The target is a fibronectin type-III domain-containing protein from Actinomycetes.

Target sequence: MSGARRALAAAVLAAAALAGCSSPQPAARSAEPAPSSATGTRLTATLTSPVDATLRWTGTEPGAAGRIVEFATAPEGPYTILEYVPLGRTSYRHPDLMPRTPFYYRVRPYYGPASRPVEVRLPKGDFTAKEQKSDHEWAPPRTLRQTAVRTGSVKDAATASAATPTGLKATVMHANGIRFTWTDHASDEQGYLLEDRPQGGDRFRPVAVLDPDINSFGLITLENEKRATYRVRAFSYGKGSNVVHLKTGSAPER

Starting minibinder: MIEEVKDYLKKNQTNYLVNRKEFKEFLKKYTKDELEKIKLYLFKQGFDVYYAFKIVKSFLEEM

All structures and binding effects here are computer predictions, not measurements.

The first trial makes the substitution F47I in the binder, and predicted affinity decreases sharply. F47 sits in a loop, with its ring against the target's A139, P140, P141 and F217. Branched isoleucine may fit that patch poorly, but the variant cannot be placed reliably on the target, so its contacts are unknown. The starting design remains the parent, the best design so far, on which each new substitution is made.

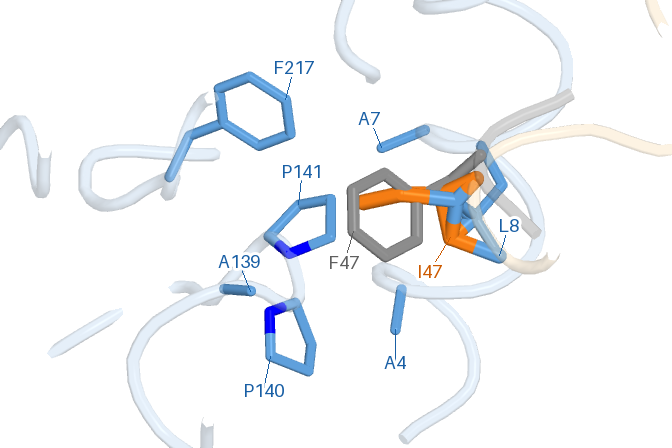
F47I beside target residues A139, P140, P141 and F217, with the old side chain in gray, the new one in orange and the target's residues in blue. The close-ups each come from a single predicted structure, whose polar contacts are dashed; a bond that most other predictions lack is treated as absent in the text.

Next comes F43L in binder helix 3, which ranks worse than the parent. The phenylalanine rests on the target's I81, L82 and Y84, a hydrophobic stretch of strand. Leucine may be too small to cover it, though the variant's binding position is too uncertain to tell.

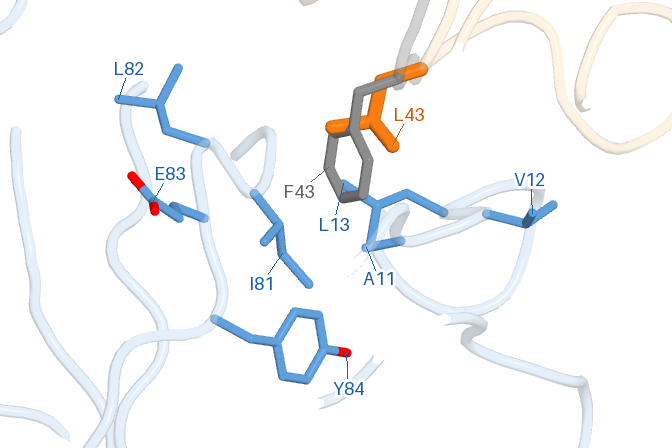
F43L near target residues I81, L82 and Y84.

With F47L, computed binding goes down. Leucine keeps the loop position hydrophobic, yet no dependable model of the complex emerges. In this parent, a greasy side chain alone does not seem to replace the ring against the target's prolines.

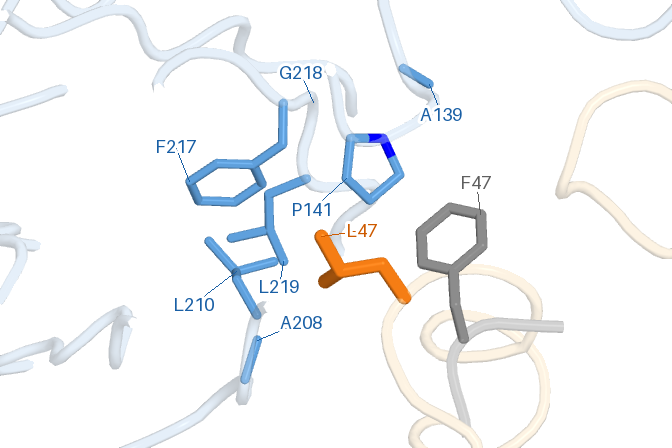
F47L near target residues A139, P141 and F217.

I55R, in binder helix 4, ranks far worse. The isoleucine only grazes the target's L222, so lost contacts explain little, and the arginine variant has no trustworthy placement. A long, charged side chain might disturb the helix's own packing or sit badly beside that leucine.

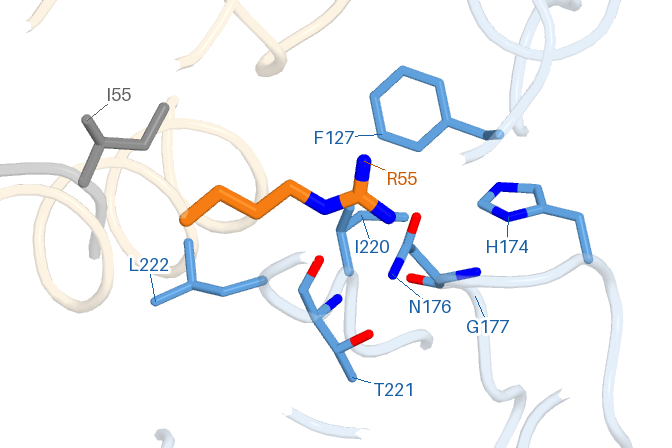
I55R laid onto the parent's pose, near target residues F127, I220 and L222.

Back in the loop, F47Q gives a lower predicted affinity. A flexible polar amide replaces the ring that lay against the target's prolines and F217. Lost hydrophobic contact is a plausible cause, but again the model cannot settle where the binder sits.

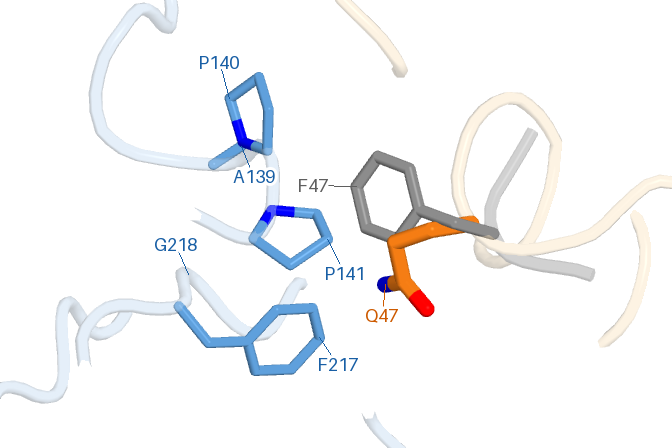
F47Q with target residues A139, P140, P141 and F217.

The sixth trial makes Y50L in helix 4, and computed binding goes up by a large margin. Tyrosine hydrogen bonds to the backbone of the target's V207 and leans on L219. Leucine instead meets the target's A9 and F217, while the binder's Y51 loses touch with target F127. A compact nonpolar side chain probably suits this spot well enough to outweigh the lost hydrogen bond. This variant becomes the parent.

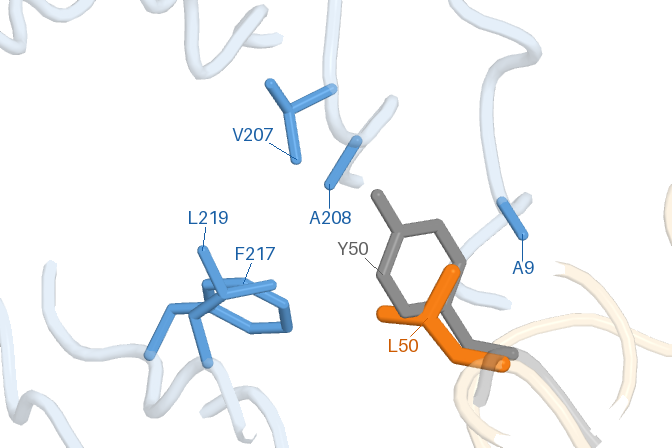
Y50L among target residues A9, V207, F217 and L219.

On that background, F53K ranks worse. F53, also in helix 4, only brushes the target's A9 and A10. Lysine finds no lasting partner, and the binder adopts a different pose, which suggests that the ring helps indirectly, perhaps by supporting the binder's own shape.

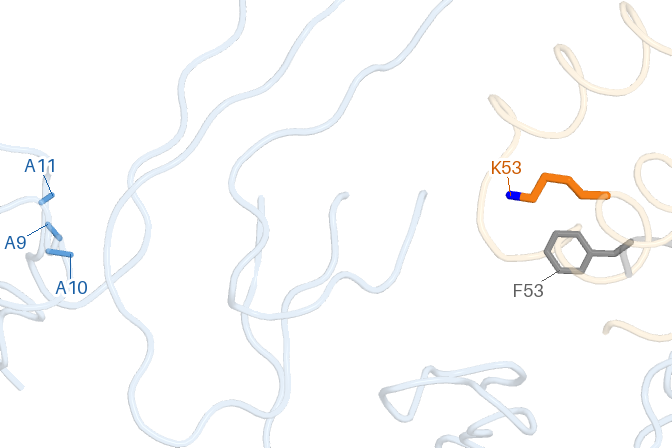
F53K near target residues A9, A10 and A11.

R20E reverses a charge in binder helix 2, and predicted affinity increases greatly. In the parent, arginine forms salt bridges with the target's D126 and E223. Glutamate gives these up to lie against target L222 and E223 and hydrogen bond to the E223 backbone, despite the nearby like charge. The preceding binder loop also engages more closely: T14 meets target Q132, N15 bonds to that residue's backbone, and Y16 reaches target H136. The closer fit seems to matter more than charge pairing. R20E joins Y50L in the parent.

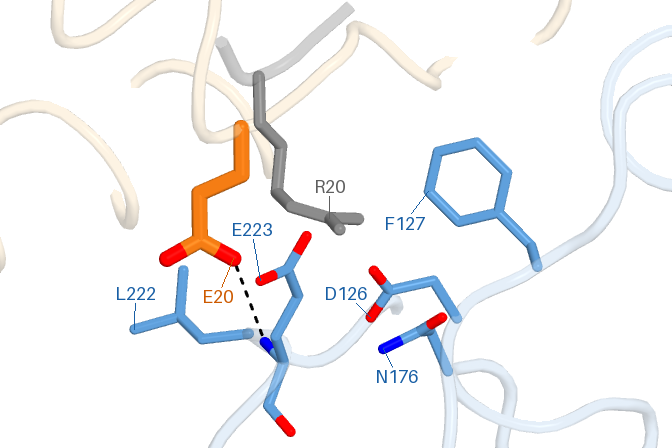
R20E with target residues D126, L222 and E223.

F53K is tried again on this updated parent and ranks far worse. Neither side chain holds a steady contact with the target here, but the binder shifts and its T14 leaves target Q132. As before, the effect appears to be indirect.

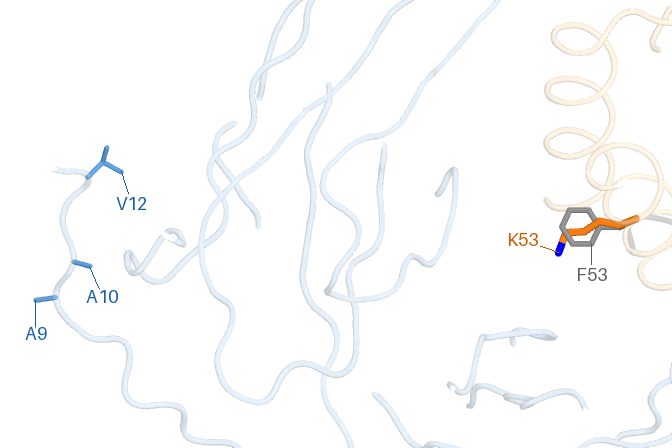
F53K near target residues A9, A10 and V12.

With L17N, predicted affinity is much lower. This loop leucine nestles among the target's F127, Q132, H136 and I220, and its backbone hydrogen bonds to Q132. Asparagine keeps only the F127 contact. The binder moves, and its T14, N15 and Y16 lose the contacts they gained with R20E. A hydrophobic side chain here likely anchors the whole loop.

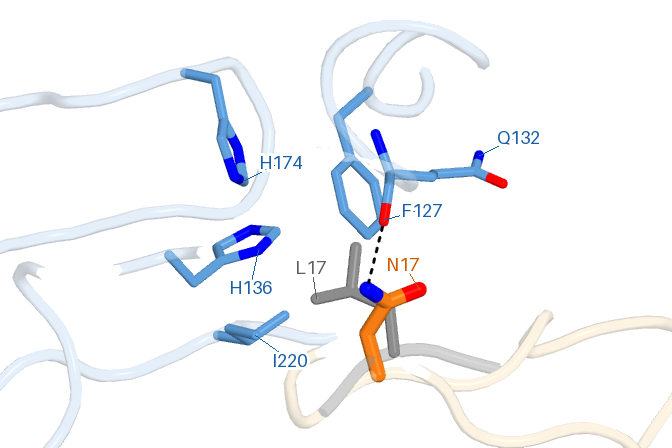
L17N among target residues F127, Q132, H136 and I220.

In the same loop, N15I sends computed binding steeply down. Asparagine hydrogen bonds to the target's backbone at Q132, K133 and S134 and sits snugly against S134 and D135. Isoleucine has no polar side-chain group to make such bonds and merely skims that segment, which probably accounts for the drop.

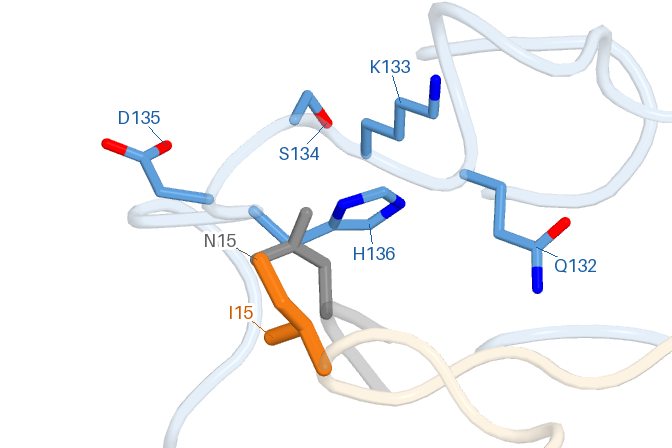
N15I beside target residues Q132, K133, S134 and D135.

F47N ranks about the same as the parent. Asparagine lets go of the target's A139, P140 and P141, but keeps F217 and adds a hydrogen bond to the backbone of target V209. The binder's L50 also picks up target A208. These gains may offset the lost ring, so an aromatic residue is not essential here. The earlier substitutions at this position were made on a different parent, which prevents a direct comparison. The parent keeps F47.

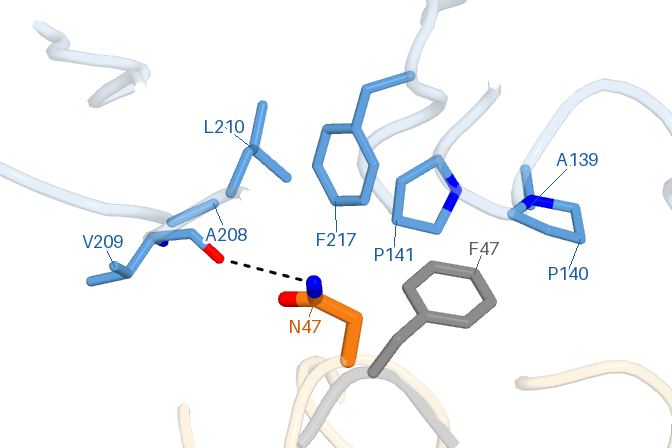
F47N with target residues P140, P141, A208, V209 and F217.

Predicted affinity is essentially unchanged by L17I. Isoleucine touches the same target residues as leucine, F127, Q132, H136 and I220, although the binder shifts. Target Q132 loses its hydrogen bonds with binder positions 15 and 17 and its contact with T14. Set beside L17N, this suggests that hydrophobic bulk matters more than exact shape. L17 stays.

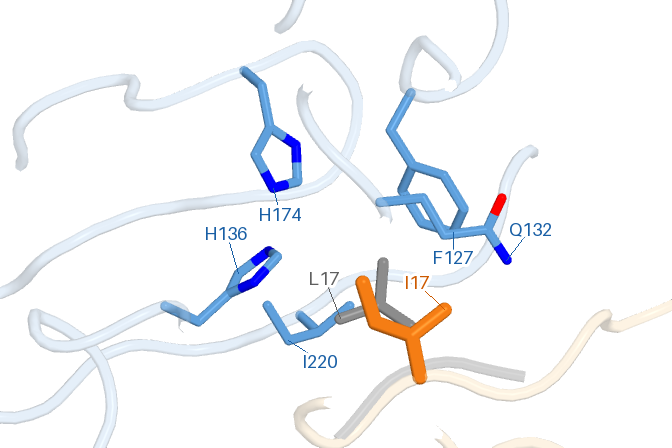
L17I among target residues F127, Q132, H136 and I220.

K54R, in helix 4, ranks better. Lysine lies along the target's L219 and L222 and forms a salt bridge with E225. Arginine retains all of this, reaches target V207 and hydrogen bonds to the backbone of I220. Elsewhere, the binder's K39 and K57 gain salt bridges with target E83, and its Y51 bonds to the backbone of target T221. Arginine's longer reach and extra hydrogen bond donors apparently outweigh its closeness to the target's positive R205. The substitution is carried forward.

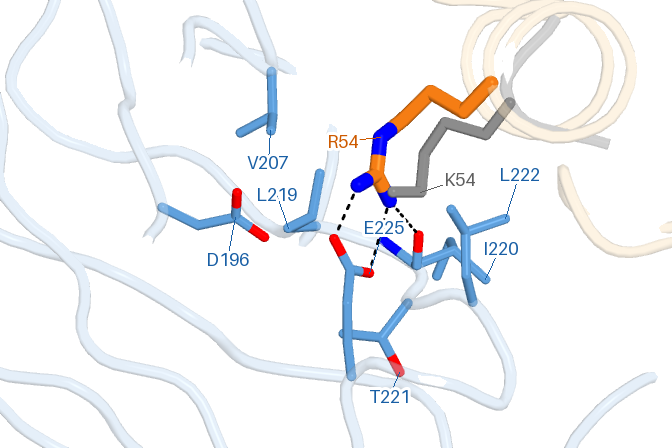
K54R with target residues V207, L219, I220, L222 and E225.

When R54G removes that side chain, predicted affinity decreases dramatically. Glycine retains only a faint contact with target L222. The binder shifts, and although its Y51 regains target F127, it loses the bond to T221. Binder K39 also parts from target E83, and binder E20 no longer rests against target E223. Besides shedding contacts, glycine may loosen the helix.

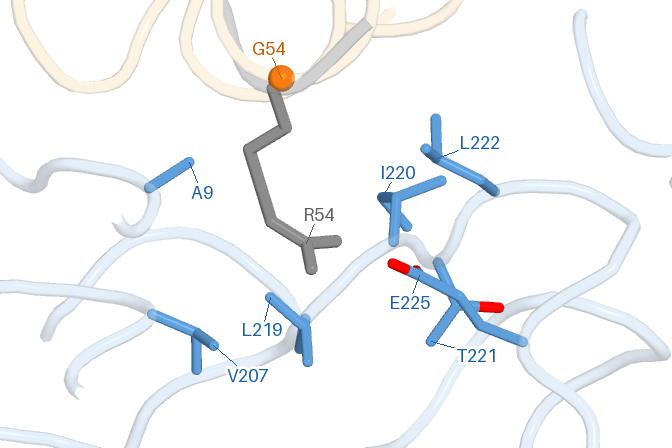
R54G near target residues V207, L219, L222 and E225.

E61Q, near the end of helix 4, leaves computed binding about level. Glutamate and glutamine both scarcely reach the target's R205, so the charge seems to contribute little. The parent stays as it is.

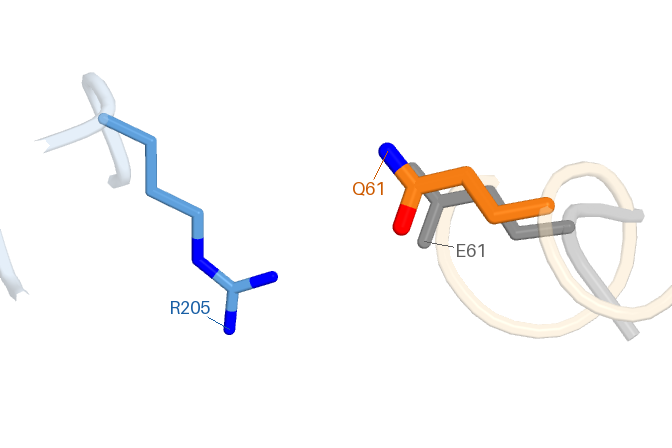
E61Q beside target residue R205.

The best design of the series carries R20E, Y50L and K54R. It ranks far better than the start, and its interface is predicted with confidence.

Final minibinder: MIEEVKDYLKKNQTNYLVNEKEFKEFLKKYTKDELEKIKLYLFKQGFDVLYAFRIVKSFLEEM

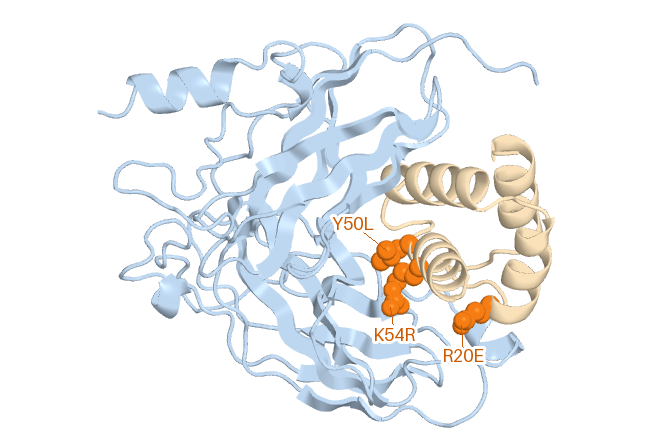
The whole final complex, with the target in pale blue, the binder in pale orange and the side chains that differ from the start as orange spheres.

Against this target, the predictions favor a binder that combines hydrophobic contact with hydrogen bonds to exposed backbone. In the binder's first loop, that means asparagine at 15 to bond with the target's Q132 to S134, and leucine or isoleucine at 17 to fill the space by target F127, H136 and I220. At binder position 20, glutamate is preferred to arginine despite the acidic neighbors. Phenylalanine at 43 covers the target strand around L82. Phenylalanine also suits 47, where asparagine matches it in the one parent tested. In helix 4, the predictions favor leucine at 50 against target F217, and arginine at 54 to cross target L219 and L222 and pair with E225.

They disfavor a nonpolar replacement at binder position 15, a small polar one at 17 and the removal of the side chain at 54. Leucine at 43 and isoleucine, leucine or glutamine at 47 also rank worse, at least in the starting design. Lysine at 53 and arginine at 55 lower predicted affinity too, even though the hydrophobic residues they replace hardly meet the target.